The binder covers a shallow patch made from two stretches of helix and the loops beside them. One helix offers small alanines and then a histidine and a cysteine, and the other offers a cysteine and another histidine. Next to them runs a loop rich in proline and glycine, where much of what a partner can reach is backbone. The patch belongs to the cell wall hydrolase SleB domain-containing protein from Rhodospirillales, and the binder is a minibinder of 64 residues. Both the structures and the verdicts below were computed, not measured, so whether any of these designs really binds is unknown.

The target sequence: MDGRTLPFAAAAFALGFGMAEPATAPHPAAGATPPGPPPAPVRKASAAELHCLALNVYWEARGEPDDGLVAVAHVTLNRADDPAFPGSICAVVHQRAGGGCQFGWVCTQPSHQPDDQYGWSRAQTAARRALAGNPDPTDGALYFHGIRERPQWAQGRYRQRMVIGGHVFFSVKG

The starting design: NEDELDYDIEEVKKAVEASDNGEYKKDGKAFFYDKKSGKYMAYDMENYRLYYYDEKSKKFKRVM

The two are predicted to dock like this:
Amino acid sequence: MDGRTLPFAAAAFALGFGMAEPATAPHPAAGATPPGPPPAPVRKASAAELHCLALNVYWEARGEPDDGLVAVAHVTLNRADDPAFPGSICAVVHQRAGGGCQFGWVCTQPSHQPDDQYGWSRAQTAARRALAGNPDPTDGALYFHGIRERPQWAQGRYRQRMVIGGHVFFSVKG
Amino acid sequence: NEDELDYDIEEVKKAVEASDNGEYKKDGKAFFYDKKSGKYMAYDMENYRLYYYDEKSKKFKRVM
Repeated sequence: MDGRTLPFAAAAFALGFGMAEPATAPHPAAGATPPGPPPAPVRKASAAELHCLALNVYWEARGEPDDGLVAVAHVTLNRADDPAFPGSICAVVHQRAGGGCQFGWVCTQPSHQPDDQYGWSRAQTAARRALAGNPDPTDGALYFHGIRERPQWAQGRYRQRMVIGGHVFFSVKG
Repeated sequence: NEDELDYDIEEVKKAVEASDNGEYKKDGKAFFYDKKSGKYMAYDMENYRLYYYDEKSKKFKRVM
């Protein structure tokens, strides 16, 4: 049952979503630091895997904070490990469904070559960190969209919803 | 023809199986096996193209 059509990952970048945020939340006690997320599995990286992963991070998350770059790297890896998606990082990044590319840049960019060396360096670093087992800030997300978008597929309930930088990340509905 | 690659699949299989990380590098391309599809694949790191091995044509065919 490979190649099942899945909702498109929202690749758009969006800013400025500030509805209904309540006033100041209680602060934790002085000297207490919440535990960070647990380490992710370490994955031996091939040159192709690193290259495909870094390209996806670059085009999807260039201009995001570092944890946003790592988040997109982890979504890509989470898909490669999920039975509903292709089994390699490069196949996940190039996946087509419903007549289009799952990551829109693959279909829409006239050249896939990165055009910003600083952004490309940041993307490669984030890809290496995710492959090396740095924690997944999305806690297993498979989907994301820009914070200002309202895609139809995102209207249901999801097990987890997290905002990181300019993106909202989701796991599959339970 | 950028839509196809003509590599000996048996050489590719042997080299991928012998590799430390499941990847065989040749001619700016990285060859590997995708367990879920059951297909050998090639990624052209110079031209940013992904290919899969097609048993019918005996060629690697472009995904993109």

In the starting model, the binder's Y43 and Y48 lay over the target's H51, with M45 against A47 and L50 against C90 and H94. Around them, E23 hydrogen-bonded to S46 and the backbone of A47 and A48, D34 to the backbone of G87 and S88, and K36 to the backbone of A80, D82 and F85. Each design below was compared with the running best, which at first was this one.

The first replacement was K36R, in a binder loop facing the proline-rich loop. Assessed with it, the binder was predicted to outperform the running best. R36 kept the hydrogen bonds K36 had made to the backbone of A80, D82 and F85 and added one to P86. It also lay against P83 and P86 as well as G87. Arginine keeps lysine's positive charge but has a larger head group with more hydrogen-bonding capacity, which probably helped on a surface of exposed backbone. K36R was carried forward.

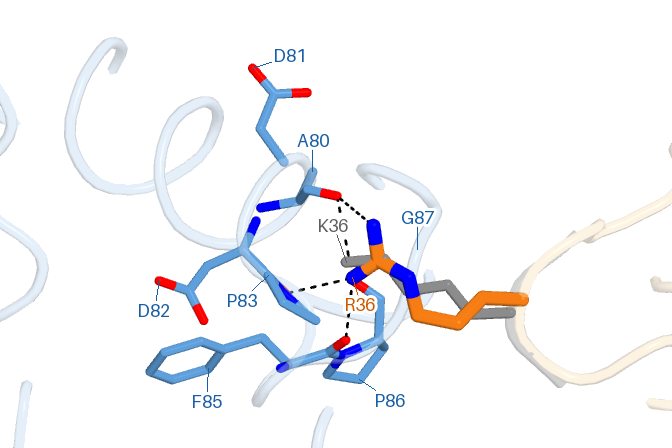
K36R in close-up, with the old side chain in gray, the new one in orange and the target's A80, D81, D82, P83, F85, P86 and G87 in blue. These views use one predicted model apiece and draw its polar contacts as dashes; the text goes by what most predictions agree on, which may be fewer bonds.

Next came N21R, in a loop at the edge of the interface. Against the target, it made for a worse binder, by prediction. N21 had only grazed the target's S46, and with R21 the model no longer settled on a trustworthy placement. The bulk and charge of arginine may have been unwelcome there, but so slight a contact explains little. N21 stayed.

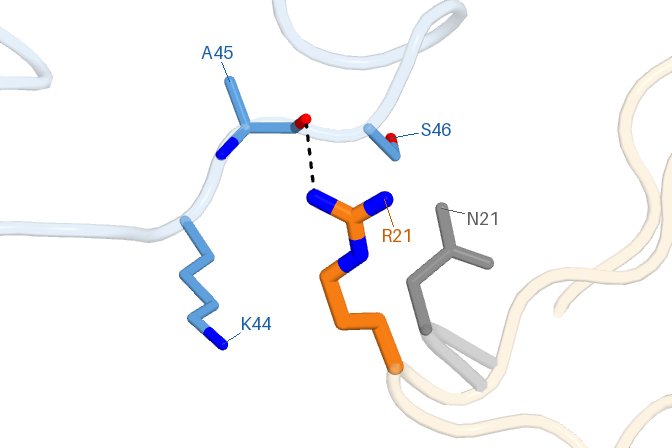
N21R in close-up, with the target's K44, A45 and S46.

Y43H changed a strand residue in the middle of the interface. Once it was in the sequence, predicted affinity was far lower. Y43 had covered A48, H51, C52, C90 and H94 and hydrogen-bonded to H51. With H43 the binder had no dependable position, so no replacement contacts could be read. Histidine is smaller and more polar than tyrosine, and it probably filled this spot poorly. Y43 was kept.

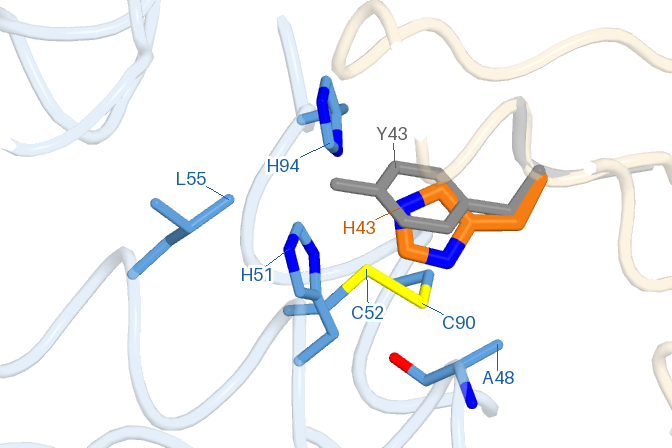
Y43H laid onto the earlier design's pose, with the target's A48, H51, C52, L55, C90 and H94.

E55K reversed a charge in a binder loop. With it introduced, binding was expected to stay about the same. Neither E55 nor K55 held any lasting contact with the target, which fits a position that has little say in binding. The running best did not change.

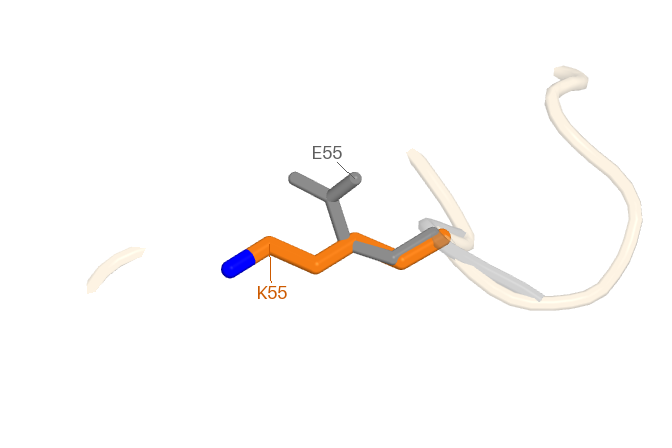
E55K in close-up, where no target residue is close enough to be drawn.

R36Y returned to the loop position facing the prolines. Binding was evaluated for this replacement, which was predicted to hurt it badly. R36 had held the backbone of A80, D82, F85 and P86 while resting on P83, P86 and G87. The model with Y36 gave no reliable placement. Tyrosine has no positive charge and fewer hydrogen-bonding groups, so it probably could not replace that network. R36 remained.

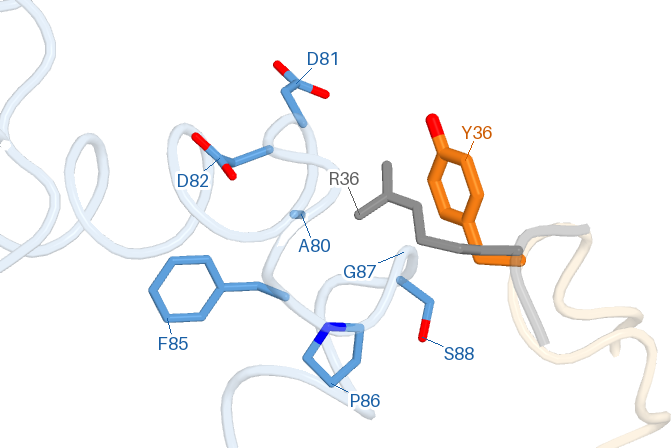
R36Y in close-up, with the target's A80, D81, D82, F85, P86, G87 and S88.

K25R swapped one positive side chain for another on the binder's first strand. Scoring it suggested predicted binding that was essentially unchanged. Both K25 and R25 only brushed A47. Nearby, E23 lost its hydrogen bond to the backbone of A47, but this left no clear mark on the result. With charge preserved and contact so light, a neutral result is unsurprising. K25 stayed.

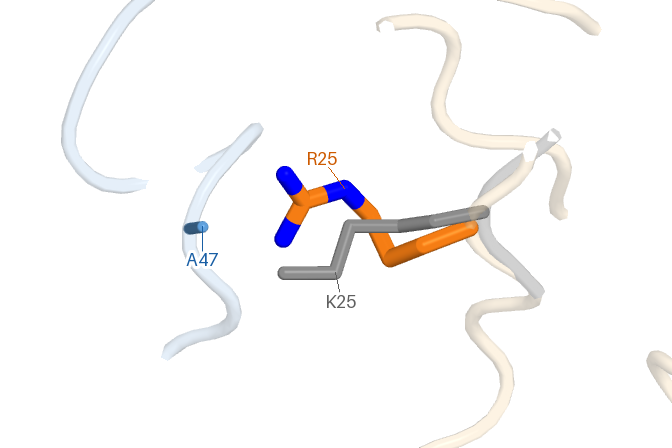
K25R in close-up, with the target's A47.

L50D placed an acid on the binder's fourth strand. Assessed with this replacement, the binder was predicted to fall far behind the running best. L50 had rested against C90 and H94, and with D50 the modelled complex lost its well-defined arrangement. A likely reason is that aspartate gave up leucine's greasy surface for a negative charge. L50 was retained.

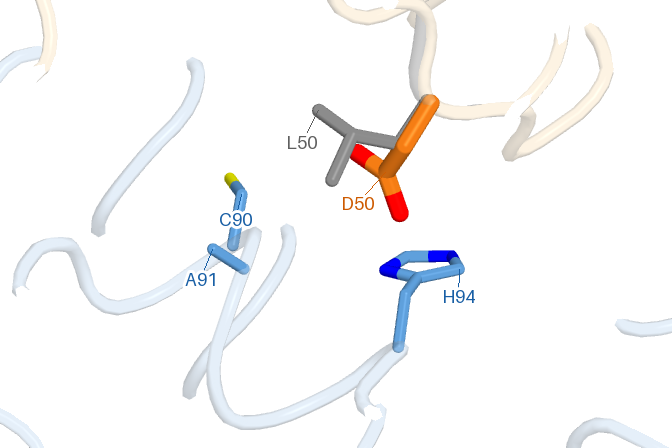
L50D laid onto the earlier design's pose, with the target's C90, A91 and H94.

L50Y tried an aromatic residue at the same position. Against the target, it made for a worse binder in the predictions, though the drop was not as steep as with aspartate. Again the contacts of L50 with C90 and H94 gave way to a model without a settled pose. Tyrosine is bulkier than leucine and carries a polar hydroxyl, and either could have been at fault. L50 stayed once more.

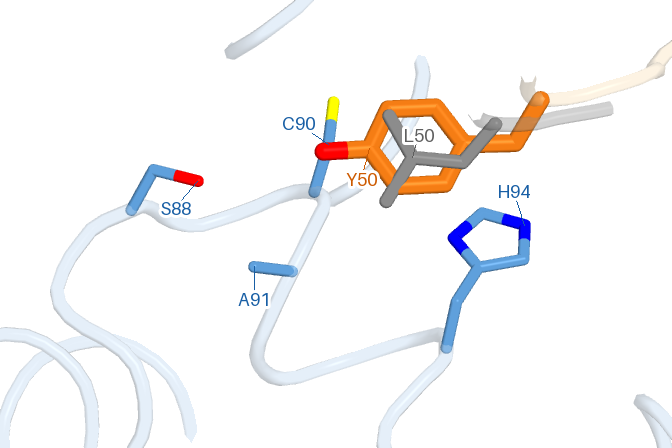
L50Y in close-up, with the target's S88, C90, A91 and H94.

D34G removed a whole side chain from the second strand. Once it was in the sequence, predicted affinity was far lower. In the running best, D34 made only light contact with G87 and S88, yet the model with G34 had no convincing placement. Glycine cannot offer the charged, hydrogen-bonding group that aspartate can, which may be the cause, although such light contact does not fully account for so large a loss. D34 was kept.

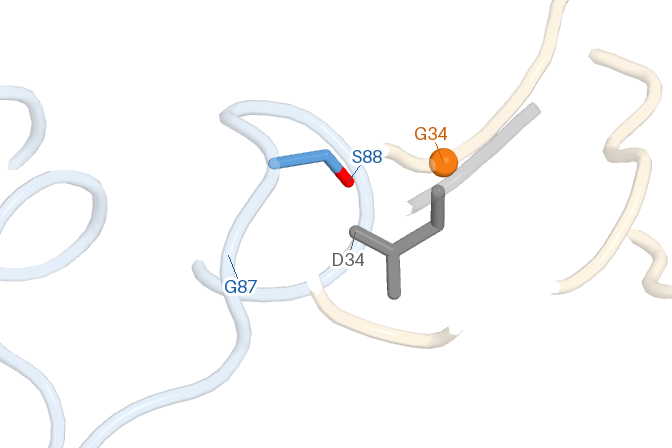
D34G in close-up, with the target's G87 and S88.

M45F changed a loop residue facing the target's alanines. With it introduced into the binder, binding to the target was predicted to improve. M45 had sat against A47 and A48, and F45 kept both and reached H51 too. Phenylalanine's broad, nonpolar ring probably suited this patch better than methionine's slender chain. M45F joined K36R in the running best.

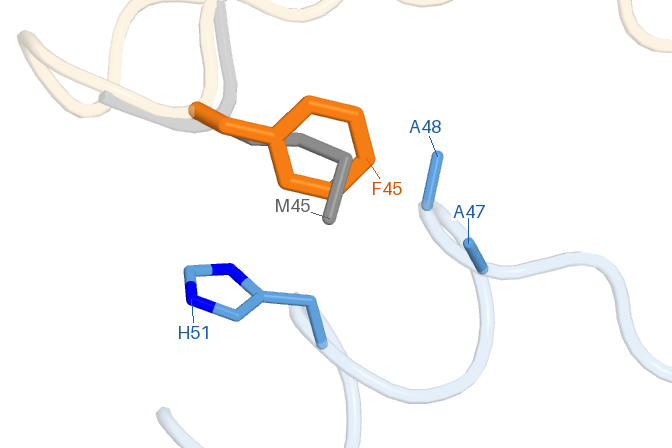
M45F in close-up, with the target's A47, A48 and H51.

F45Y added just a hydroxyl to that new ring. Binding was evaluated for the replacement, which was predicted to hurt it severely. F45 had lain on A47, A48 and H51, whereas the model with Y45 offered no pose to trust. The likeliest culprit is the hydroxyl, the only difference between the two side chains, which brings polarity to a largely nonpolar contact. F45 remained.

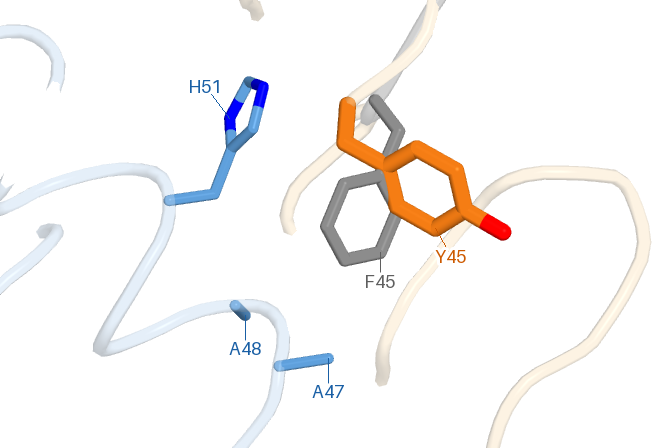
F45Y laid onto the earlier design's pose, with the target's A47, A48 and H51.

A30F put a large ring where the second strand had a small alanine. Scoring it suggested much poorer predicted binding to the target. A30 had just touched A48, and with F30 the model could not place the binder with confidence. The added bulk probably did not fit so close to the target. A30 stayed.

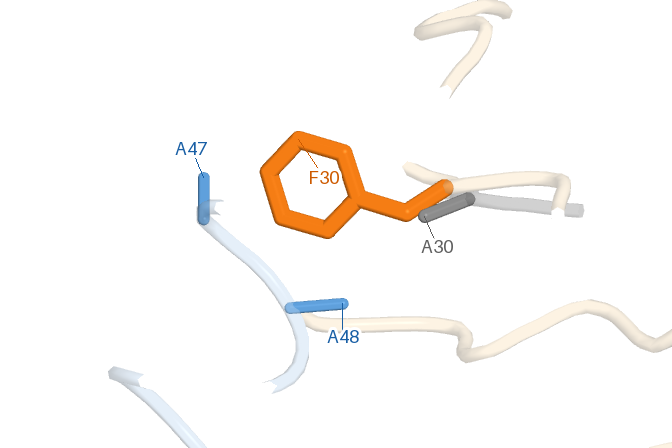
A30F in close-up, with the target's A47 and A48.

M41S shortened a third-strand side chain. Assessed with this replacement, the binder was predicted to underperform the running best. M41 had lightly touched S88 and A91, while S41 had no lasting contact. Elsewhere, the binder's F32 gained contact with A48, but R36 no longer lay against P86. Serine is smaller and more polar than methionine, so lost nonpolar surface is a reasonable explanation. M41 was kept.

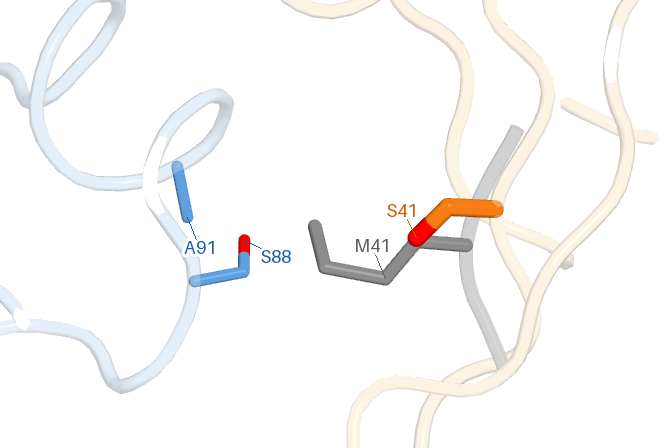
M41S in close-up, with the target's S88 and A91.

F45I tested a branched, nonaromatic side chain in the loop facing the alanines. Against the target, it made for a worse binder, according to the prediction. I45 still rested on A48 and H51 but lost A47, and E23 lost its hydrogen bond to the backbone of A47. Isoleucine is nonpolar like phenylalanine but smaller, and probably covered less of the patch. F45 stayed.

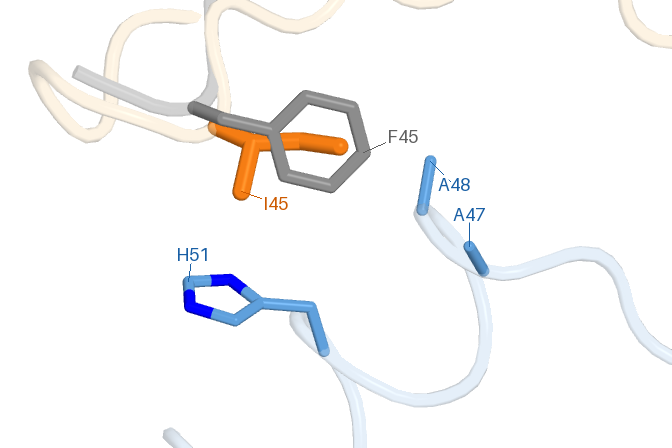
F45I in close-up, with the target's A47, A48 and H51.

E23M replaced a charged loop residue with a nonpolar one. Once it was in the sequence, predicted affinity was far lower. E23 had hydrogen-bonded to S46 and to the backbone of A47 and A48, and the model with M23 found no secure placement. Methionine's side chain has no comparable hydrogen bonds to offer, which probably explains the loss. E23 was retained.

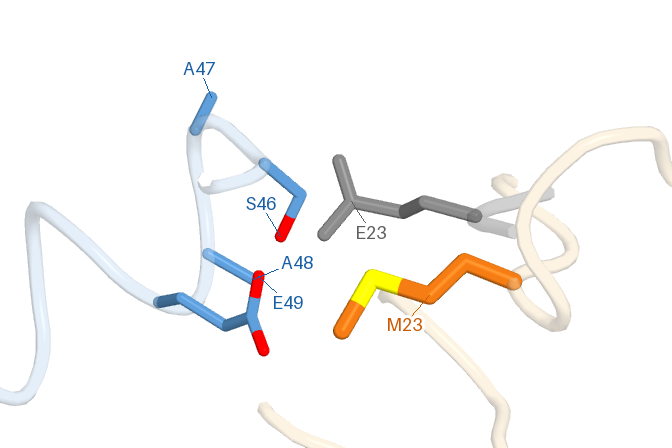
E23M in close-up, with the target's S46, A47, A48 and E49.

Y43W enlarged the aromatic residue at the middle of the interface. With it introduced into the binder, binding to the target was predicted to improve greatly. Y43 had covered A48, H51 and C52. W43 kept those contacts and the hydrogen bond to H51, and extended to L55, C90 and H94, touching both helices. Tryptophan's larger aromatic surface is the probable reason. Y43W was carried forward with K36R and M45F.

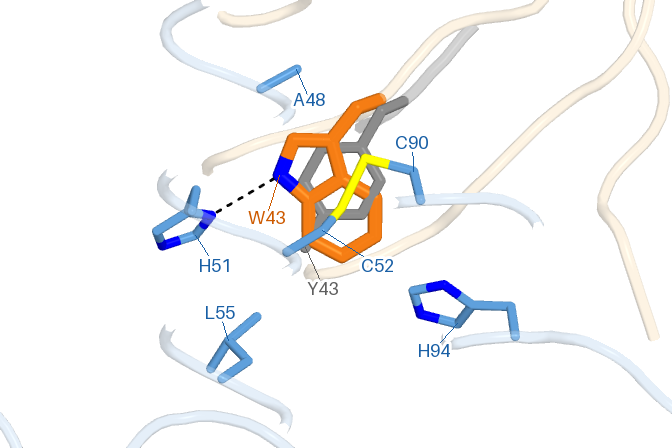
Y43W in close-up, with the target's A48, H51, C52, L55, C90 and H94.

E23Y tried an aromatic residue in place of the loop glutamate. Binding was evaluated for this replacement, which was predicted to hurt it. Y23 leaned on S46, A48 and E49 and formed a hydrogen bond to E49, but the bonds E23 had made to S46 and to the backbone of A47 and A48 were gone. The new bond probably did not make up for those. E23 stayed.

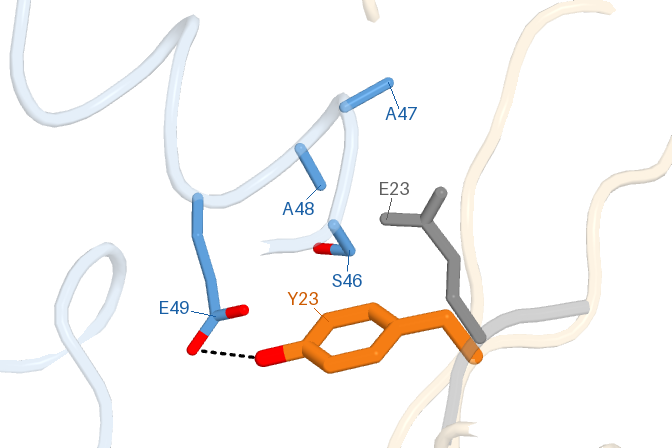
E23Y in close-up, with the target's S46, A47, A48 and E49.

Y48L removed an aromatic ring from the fourth strand. Scoring it suggested about the same predicted binding to the target. Y48 had lain over H51, L55, H112, Q113 and P114, while L48 kept only L55, H112 and Q113. The backbone of the binder's E46 gained a hydrogen bond to Q113, which may have offset part of the loss. Y48 remained in the running best.

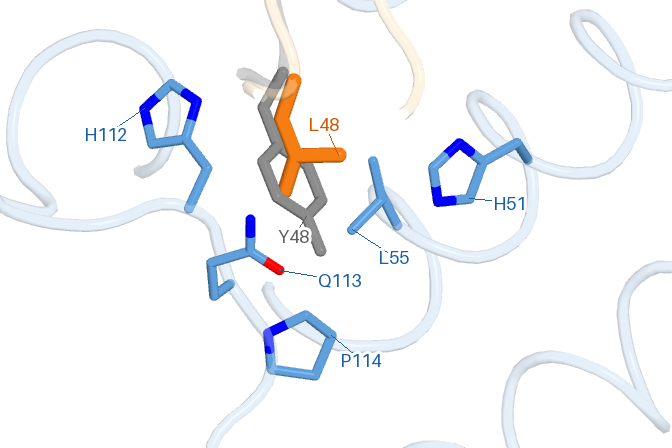
Y48L in close-up, with the target's H51, L55, H112, Q113 and P114.

The overall best was therefore the starting design with K36R, M45F and Y43W, predicted to be far better than the start and modelled with a confident interface: NEDELDYDIEEVKKAVEASDNGEYKKDGKAFFYDKRSGKYMAWDFENYRLYYYDEKSKKFKRVM

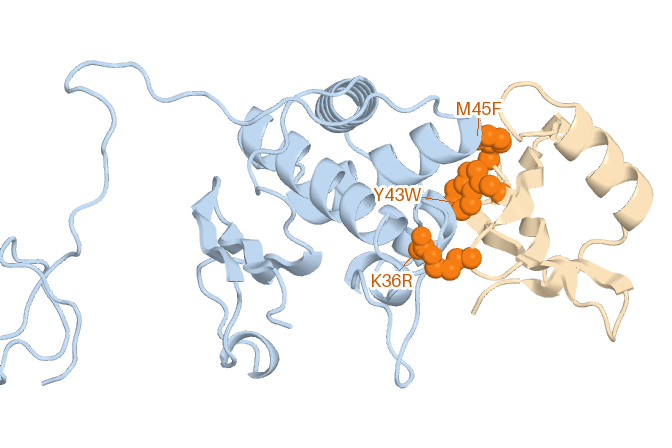
The whole final complex, with the target in pale blue, the binder in pale orange and the side chains that differ from the start as orange spheres.

What does this target want from a binder? The predictions favor a large aromatic residue at position 43, where tryptophan did better than tyrosine and histidine did far worse. Position 45 favors a broad, purely nonpolar ring: phenylalanine beat methionine, isoleucine and, by a wide margin, tyrosine. At position 50, leucine suited C90 and H94 better than either aspartate or tyrosine.

Around that core, the predictions favor side chains that can hydrogen-bond to exposed backbone. Arginine was the best choice tried at position 36, and glutamate at position 23, where neither a nonpolar nor an aromatic substitute served as well. Aspartate at position 34 looks worth keeping, though only glycine was tested against it. Methionine at 41 was likewise preferred to serine, the only alternative tried.

The things to avoid are a charge at position 50, a hydroxyl on the ring at 45, and extra bulk at position 30. Arginine at 21 was also unfavorable, for less obvious reasons. Position 48 accepted leucine as readily as tyrosine, and the single changes tried at 25 and 55 made little difference, so the predictions favor spending effort on the core and its hydrogen-bonding rim first.